Our starting design is an antibody Fv that sits against a stretch of loop and a neighbouring helix of VapC, a bacterial ribonuclease.

The target sequence: MKHLLDTHVAVWWLTDDRRLTRAHARVLERAERSGTPVGLSAISLWEIAKLVERRRIELDQTIDESLAELEAHPGFAVLPLSARIAVESTRLGARFPSDPVDQIIAATARCHALTLLTVDERIIESGAVAVG

The starting Fv: VH: EVQLQESGPSLVKPSQTLSLTCSVTGDSVSSDAWSWIRKFPGNKLEYMGYIKEDGSTSYHPSLKSRISITRDTSKNQYYLQLNSVTTEDTATYYCASEYKMVWGAGTTVTVSS VL: DIVLTQSPATLSVTPGDSVSLSCRASQSVDTFLHWYQQKSHESPRLLIKYANQLDSGIPSRFSGSGSGTDFTLSINSVETEDFGMYFCQQSKDAPLTFGGGTKLEIK

The predicted pose of the binder on its target:
């Protein structure tokens, strides 16, 4: 496992959204061909549920069905929050964005030595996590 | 691109309040964290504090009793208030974007009777 | 507060020389260390962010290295426009702090 998805990249991949960049699509296709799962933070499952609740995204199935399929999918590895990740999320520097979901995702990537797939310029420019 | 411009008085009397405005163009004041930094005679820089996108603030401990940083999203501006100034507060004051790490041009303030 | 100590205070060089400026932190700042240049009558300009990342538009003769407590800004073949003040800044913990600066001047 070499990569972790941020929530939006995960949603774009799952829904075949055109906002998924060609560079990220290529990485995900390579991982799929090699049978290497892509990491997803457990906090992203919560965030997807919130996005559906707030009608920011639409899914073809119920949120229950969609998240169950995501957890069961062999292409993903859902990574739980841990004490180590919680502590690391407070050590990203004073300039890392204040959104706690972003903090947990970045800390998950750091603790597992993963490259984060994101388009968020604030996270990319933060210098806190390896980005792809 | 984001641009920052400081404005306010160039001369303030001791014991008064120093009030400065930073006007932001090219970005929303609600989408970044914004700071005030000052440069003393003798080229020493002091980071005074900032206001984050969620409205929370952080201040240098030596200034905490007399500093206030606020913002007005409708005017796309943020502000410095420094109470009870002395001649030791004479400096060039800069506003800055924290996430983009871009500075304004600076404004020199002299505290003198 | 995290204290940043820059050395030397003044560095006199001839254009074409290569130089290194030091910044030492009183406690670990990991890689949250940045370098600024300030020329006379100008605002500070970001050179290096996060210890070793060259900012957009900065000449490649500038480079940064280090982590934890010891950091170096290197200028390969100094040019006449490089003379001025150089500051390091840490963004690990509040209050954010600057070093005292190194003046790079013509010999």
């Amino acid at each position: 496992m070499k990569h972790l998805l941020d929530t939006h990249v995960a949603v774009w991949w799952l829904t075949d959204d055109r906002r998924l960049t060609r560079a990220h699509a290529r990485v995900l296709e390579r991982a799929e061909r090699s049978g290497t799962p892509v990491g997803l933070s457990a906090i992203s499952l919560w965030e997807i549920a919130k996005l559906v609740e707030r009608r920011r995204i639409e899914l073809d199935q119920t949120i229950d069905e969609s998240l169950a399929e995501l957890e069961a999918h062999p292409g993903f590895a859902v990574l739980p929050l841990s004490a180590r990740i919680a502590v690391e999320s407070t050590r990203l520097g004073a300039r890392f964005p204040s959104d706690p979901v972003d903090q947990i995702i970045a800390a998950t990537a750091r603790c597992h030595a993963l490259t984060l797939l994101t388009v968020d310029e604030r996270i990319i420019e933060s210098g806190a996590v390896a980005v792809g | 691109e984001v641009q920052l411009q400081e404005s306010g008085p160039s001369l303030v009397k001791p014991s008064q309040t120093l009030s400065l405005t930073c006007s932001v163009t090219g970005d929303s004041v609600s989408s970044d964290a914004w700071s005030w930094i000052r440069k003393f005679p003798g080229n020493k820089l002091e980071y005074m504090g900032y206001i984050k996108e969620d409205g929370s603030t952080s201040y240098h401990p030596s200034l905490k009793s007399r500093i206030s940083i606020t913002r007005d999203t409708s005017k796309n501006q943020y502000y410095l208030q420094l109470n009870s100034v002395t001649t030791e507060d004479t400096a060039t004051y800069y506003c800055a974007s924290e996430y983009k790490m871009v500075w304004g041009a600076g404004t020199t303030v002299t505290v003198s009777s | 507060d995290i204290v940043l100590t820059q050395s030397p205070a003044t560095l006199s060089v001839t254009p074409g020389d290569s130089v290194s400026l030091s910044c030492r932190a009183s406690q670990s700042v990991d890689t949250f260390l940045h370098w600024y240049q300030q020329k006379s009558h100008e605002s500070p300009r970001l050179l290096i962010k996060y210890a070793n990342q060259l900012d957009s538009g900065i000449p490649s003769r500038f480079s940064g290295s280090g982590s934890g407590t010891d950091f170096t800004l290197s200028i390969n073949s100094v040019e006449t426009e490089d003379f001025g003040m150089y500051f390091c800044q840490q963004s690990k913990d509040a209050p954010l702090t600057f070093g005292g600066g190194t003046k790079l001047e013509i010999k």

Every structure and binding effect here is inferred by computation, not observed. Numbering runs sequentially along each chain; binder residues carry VH or VL, and the others belong to the target.

In the loop, R95 forms a salt bridge with VH E98, hydrogen bonds to VL H34 and VL Q89, and rests against VH Y99 and VH M101. VL F32 covers L92 and G93, while VL S91 and VL K92 pair backbone to backbone with A94. At the helix, VH E53 meets R122 and VL K49 meets E125. This is our initial baseline.

We begin with VH M101L and VL Y50W, which together have no expected effect on affinity. Leucine lies against R95 as methionine does. Tryptophan keeps S126 and G127 but gives up tyrosine's contact with E125 and its hydrogen bond to the S126 backbone. We keep neither mutation.

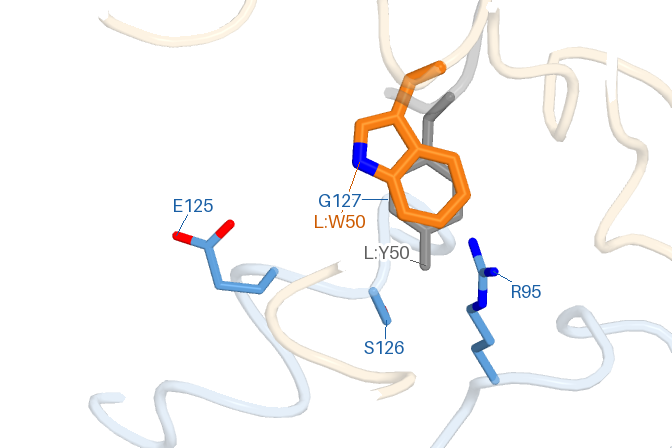
VL Y50W beside R95, E125, S126 and G127, with the old side chain gray, the new one orange and target residues blue. These views use one predicted model apiece and draw its polar contacts as dashes; only those that persist from model to model count as bonds in the text.

For VH D32N, the predicted binding outlook is positive. Neither residue at this CDR-H1 position holds a steady target contact, but VH K52 now hydrogen bonds to the backbone of A94 and F96. Perhaps removing the negative charge frees that lysine to reach the loop. This becomes the baseline.

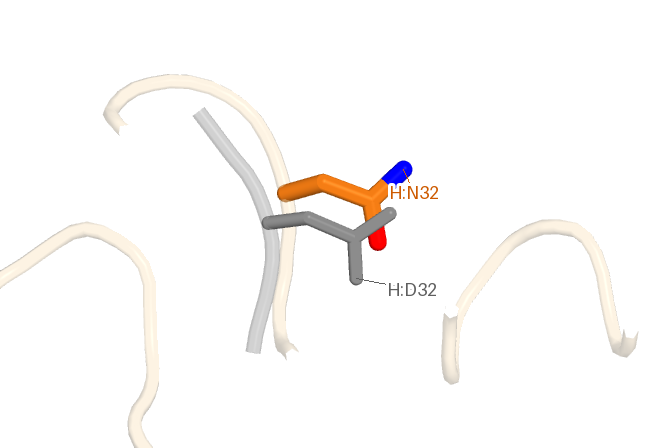
VH D32N, with no target residue near enough to draw.

The design bearing VL Q89Y is predicted to engage the target less tightly than the baseline. Glutamine's hydrogen bond to R95 disappears, as does the one from VL H34, and tyrosine makes no lasting contact. The ring probably disrupts this polar pocket, so glutamine stays.

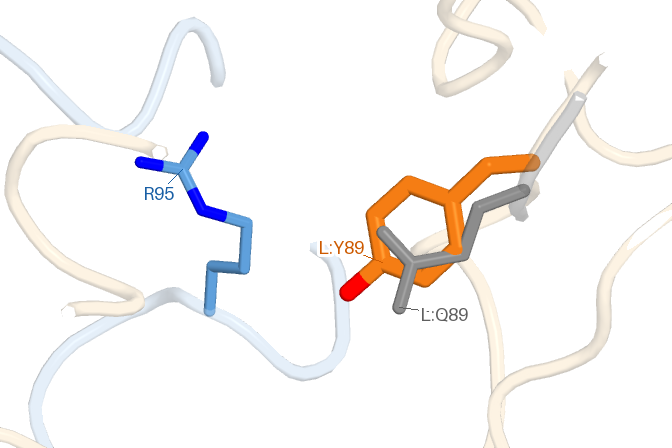
VL Q89Y with target R95.

With VH Y99F, the computed affinity is about conserved. The ring trades R95 and P97 for E121 and E125 while staying on R122, and VH K100 loses a salt bridge to E121. The hydroxyl seems dispensable, but without a gain we keep tyrosine.

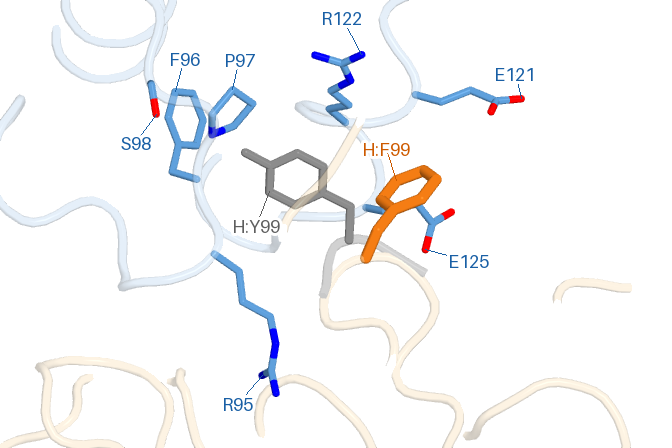
VH Y99F among R95, F96, P97, S98, E121, R122 and E125.

For the VH D54F variant, predicted affinity declines sharply. The aspartate only grazes S98, and the phenylalanine design cannot be placed reliably on the target, so contacts cannot tell us why. The baseline stands.

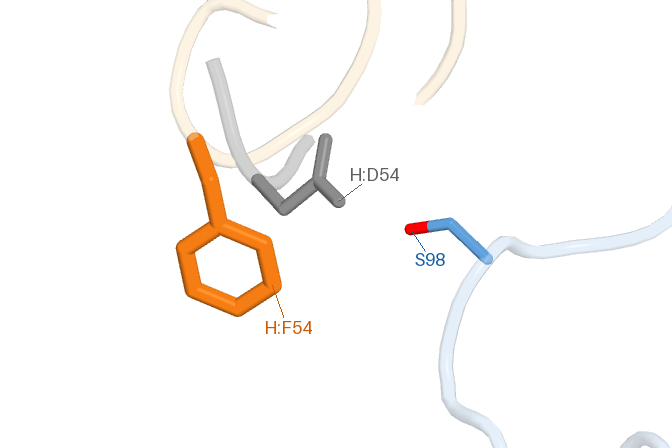
VH D54F with target S98.

The pair VH A33G and VH E98F is worth a look, because it improves modelled binding. VH 33 has no steady contact either way. At VH 98, phenylalanine gives up the salt bridge to R95, keeps the backbone hydrogen bond, and lies against both A94 and R95. VH E53 settles against R122 but loses a hydrogen bond to S98, and VH K100 lets go of E121.

An aromatic face suits arginine's flat guanidinium group, and glycine may make room for the ring, though we cannot divide the credit. Both mutations enter the baseline.

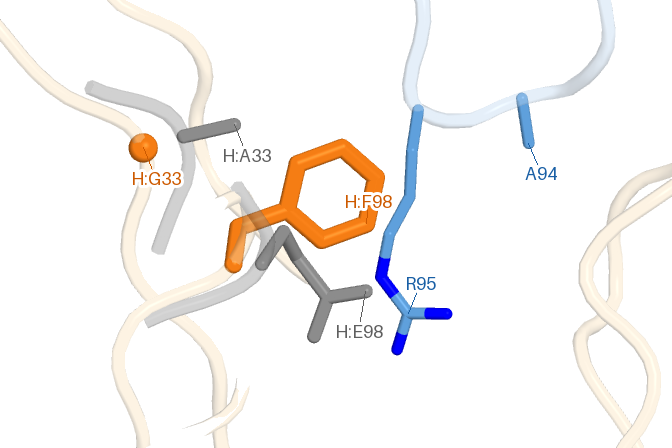
VH E98F and VH A33G with A94 and R95.

Next come VH F98W and VL K92V, whose expected effect on affinity is strongly detrimental. Tryptophan retains phenylalanine's contacts, but valine loses the hydrogen bonds to the R91 and A94 backbones. Despite new links to R110 and R95, VH K52, VH E53 and VH Y99 all shed loop contacts. Either mutation could be responsible, and we drop both.

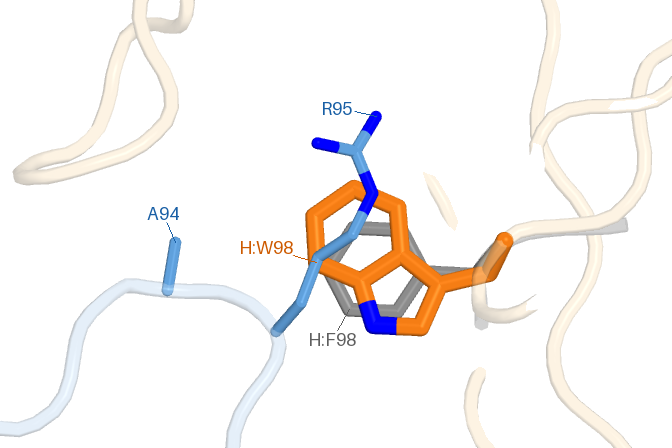
VH F98W with A94 and R95.

With VH K52S, the predicted outlook is strongly negative. Serine is presumably too short to reach the A94 and F96 backbone, where lysine's amino group can donate to carbonyl oxygens. VH E53 also stops resting against R122. Lysine stays.

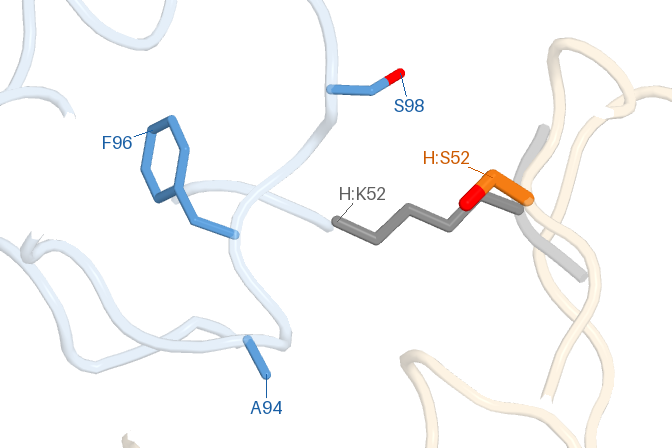
VH K52S near A94, F96 and S98.

The design bearing VL F32L is modelled as binding less tightly than the baseline. Phenylalanine covers L92, G93 and A128, whereas leucine merely brushes that region, and VL K92 loses its bond to the R91 backbone. A broad ring seems to fit this surface better, and we retain it.

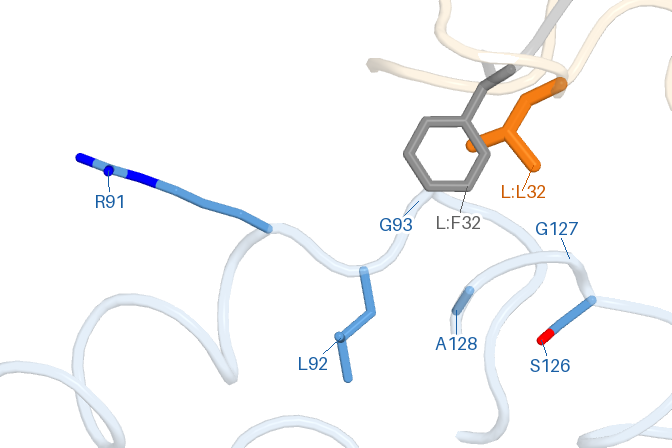
VL F32L beside R91, L92, G93, S126, G127 and A128.

Introduce VH M101G, and the computed affinity is compromised. Without a side chain, the contact with R95 vanishes, and VL K92 again releases R91. Since leucine was tolerated in the earlier pair, nonpolar bulk is probably what counts. We keep methionine.

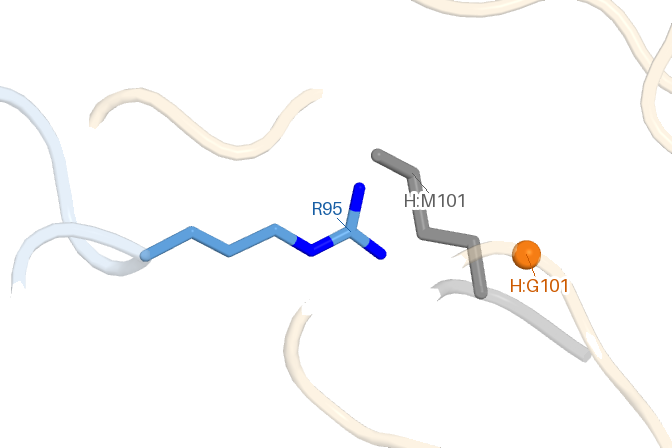
VH M101G with target R95.

For VH F98A, predicted affinity falls steeply. The backbone hydrogen bond to R95 survives, but the packing against A94 and R95 does not. VL L96 picks up contact with R95, while VL Q89 loses its bond there and VH Y99 leaves P97. The ring evidently matters in this baseline, and it stays.

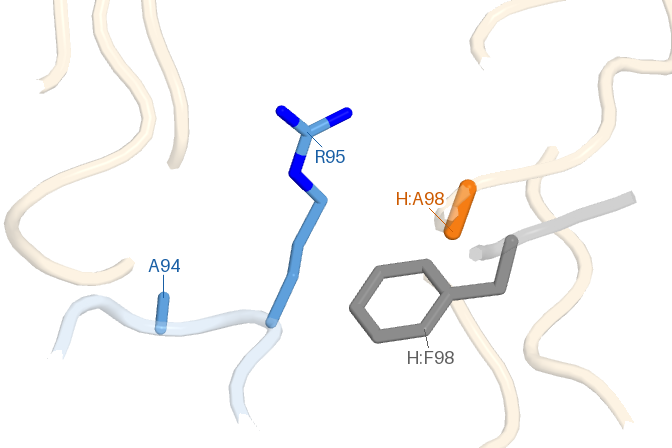
VH F98A with A94 and R95.

VH S31D with VL L96T is worth a look, because it greatly impairs modelled binding. The aspartate gains a backbone hydrogen bond to R122, threonine loses leucine's light touch on R95, and VL K92 loses R91. These modest changes do not explain so large a drop. Neither mutation is kept.

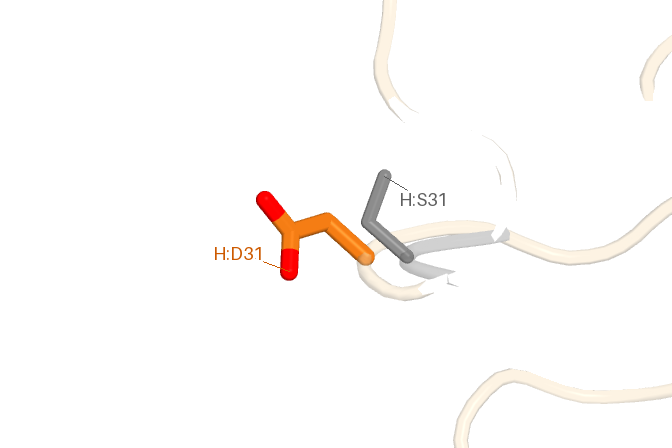
VH S31D, with no target residue near enough to draw.

The expected effect of VL Y50I on affinity is beneficial. Tyrosine lies across E125, S126 and G127 with hydrogen bonds to the backbone; isoleucine contacts only G127. Elsewhere, VH Y99 gains F96 and VH K100 regains E121, although VH E53, VL H34 and VL K92 each give up a contact. The smaller side chain may let CDR-H3 seat better. This is our new baseline.

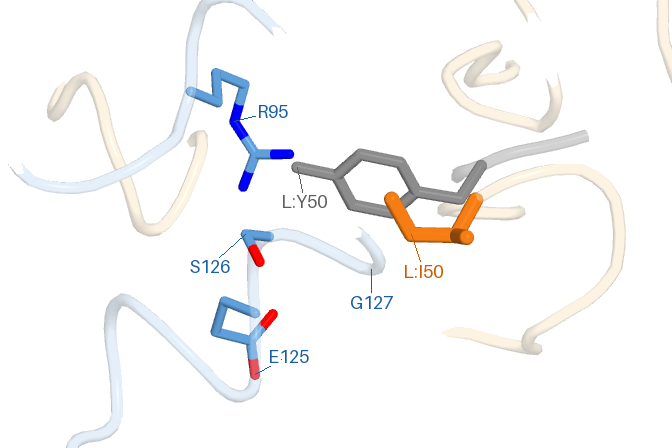
VL Y50I near R95, E125, S126 and G127.

For VL I50F, the predicted outlook is negative. The ring restores contact with E125 and S126, and VL H34 recovers R95, but VH Y99 loses F96. More local contact apparently comes at a cost to the fit elsewhere, so isoleucine stays.

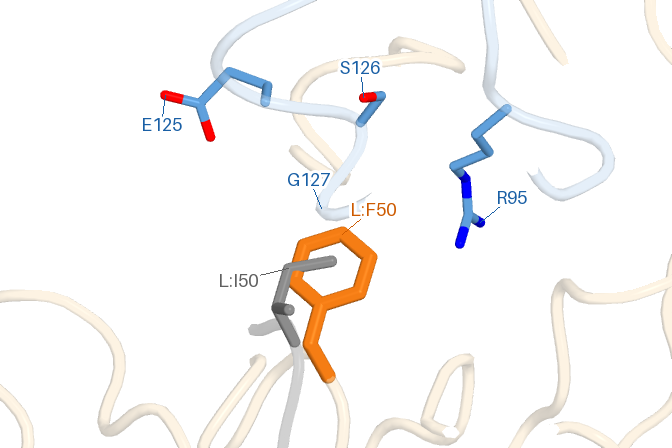
VL I50F near R95, E125, S126 and G127.

The design bearing VH S56D is predicted to bind about as tightly as the baseline. Serine skims S98, and aspartate has no stable contact. VL H34 regains R95 and VL I50 reaches S126, to no clear advantage, so we keep serine.

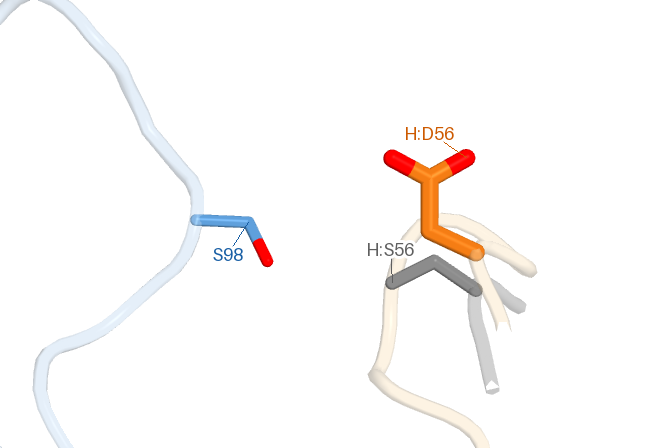
VH S56D with target S98.

With VL F32Y, the computed affinity is roughly conserved. Tyrosine still covers L92 and G93 and adds hydrogen bonds to R110 and the L92 backbone. It loses A128, however, and VH F98 loses its backbone bond to R95. These changes may cancel, and the baseline stands.

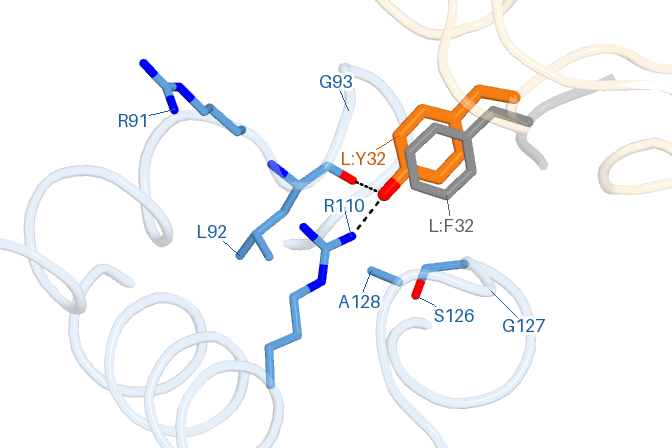
VL F32Y among R91, L92, G93, R110, S126, G127 and A128.

The best design therefore carries VH D32N, VH A33G, VH E98F and VL Y50I. It is predicted to bind far better than the start, with a confidently modelled interface.

Its sequence: VH: EVQLQESGPSLVKPSQTLSLTCSVTGDSVSSNGWSWIRKFPGNKLEYMGYIKEDGSTSYHPSLKSRISITRDTSKNQYYLQLNSVTTEDTATYYCASFYKMVWGAGTTVTVSS VL: DIVLTQSPATLSVTPGDSVSLSCRASQSVDTFLHWYQQKSHESPRLLIKIANQLDSGIPSRFSGSGSGTDFTLSINSVETEDFGMYFCQQSKDAPLTFGGGTKLEIK

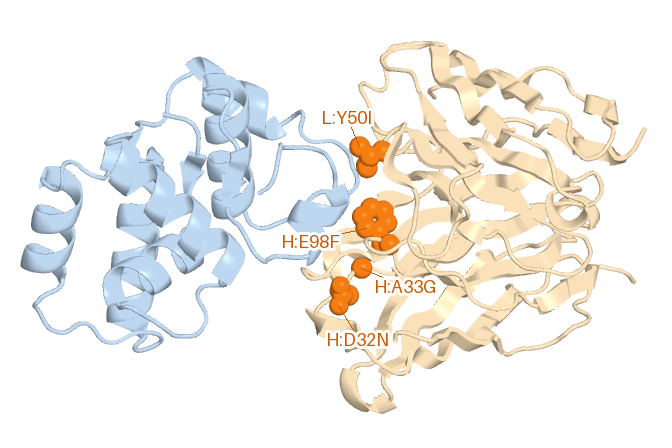
The final complex, with the target pale blue, the binder pale orange and side chains that differ from the start as orange spheres.

So what does this target want? The predictions favor enclosing R95 with phenylalanine at VH 98, accompanied by glycine at VH 33, an aromatic ring at VH 99 and nonpolar bulk at VH 101. They favor holding the loop's backbone through lysine at VH 52, helped by asparagine at VH 32, and through the main chain of VL S91 and VL K92. VL 32 does best with a ring over L92 and G93, and VL 50 with compact isoleucine against G127. Salt bridges from VH E53 to R122, VH K100 to E121 and VL K49 to E125 complete the modelled interface, though none is tested by mutation.

The predictions argue against trimming VH 52, VH 98, VH 101 or VL 32, and against putting tyrosine at VL 89 or phenylalanine at VH 54. Extra contacts alone are a poor guide, so look at how the whole binder sits around the R95 loop.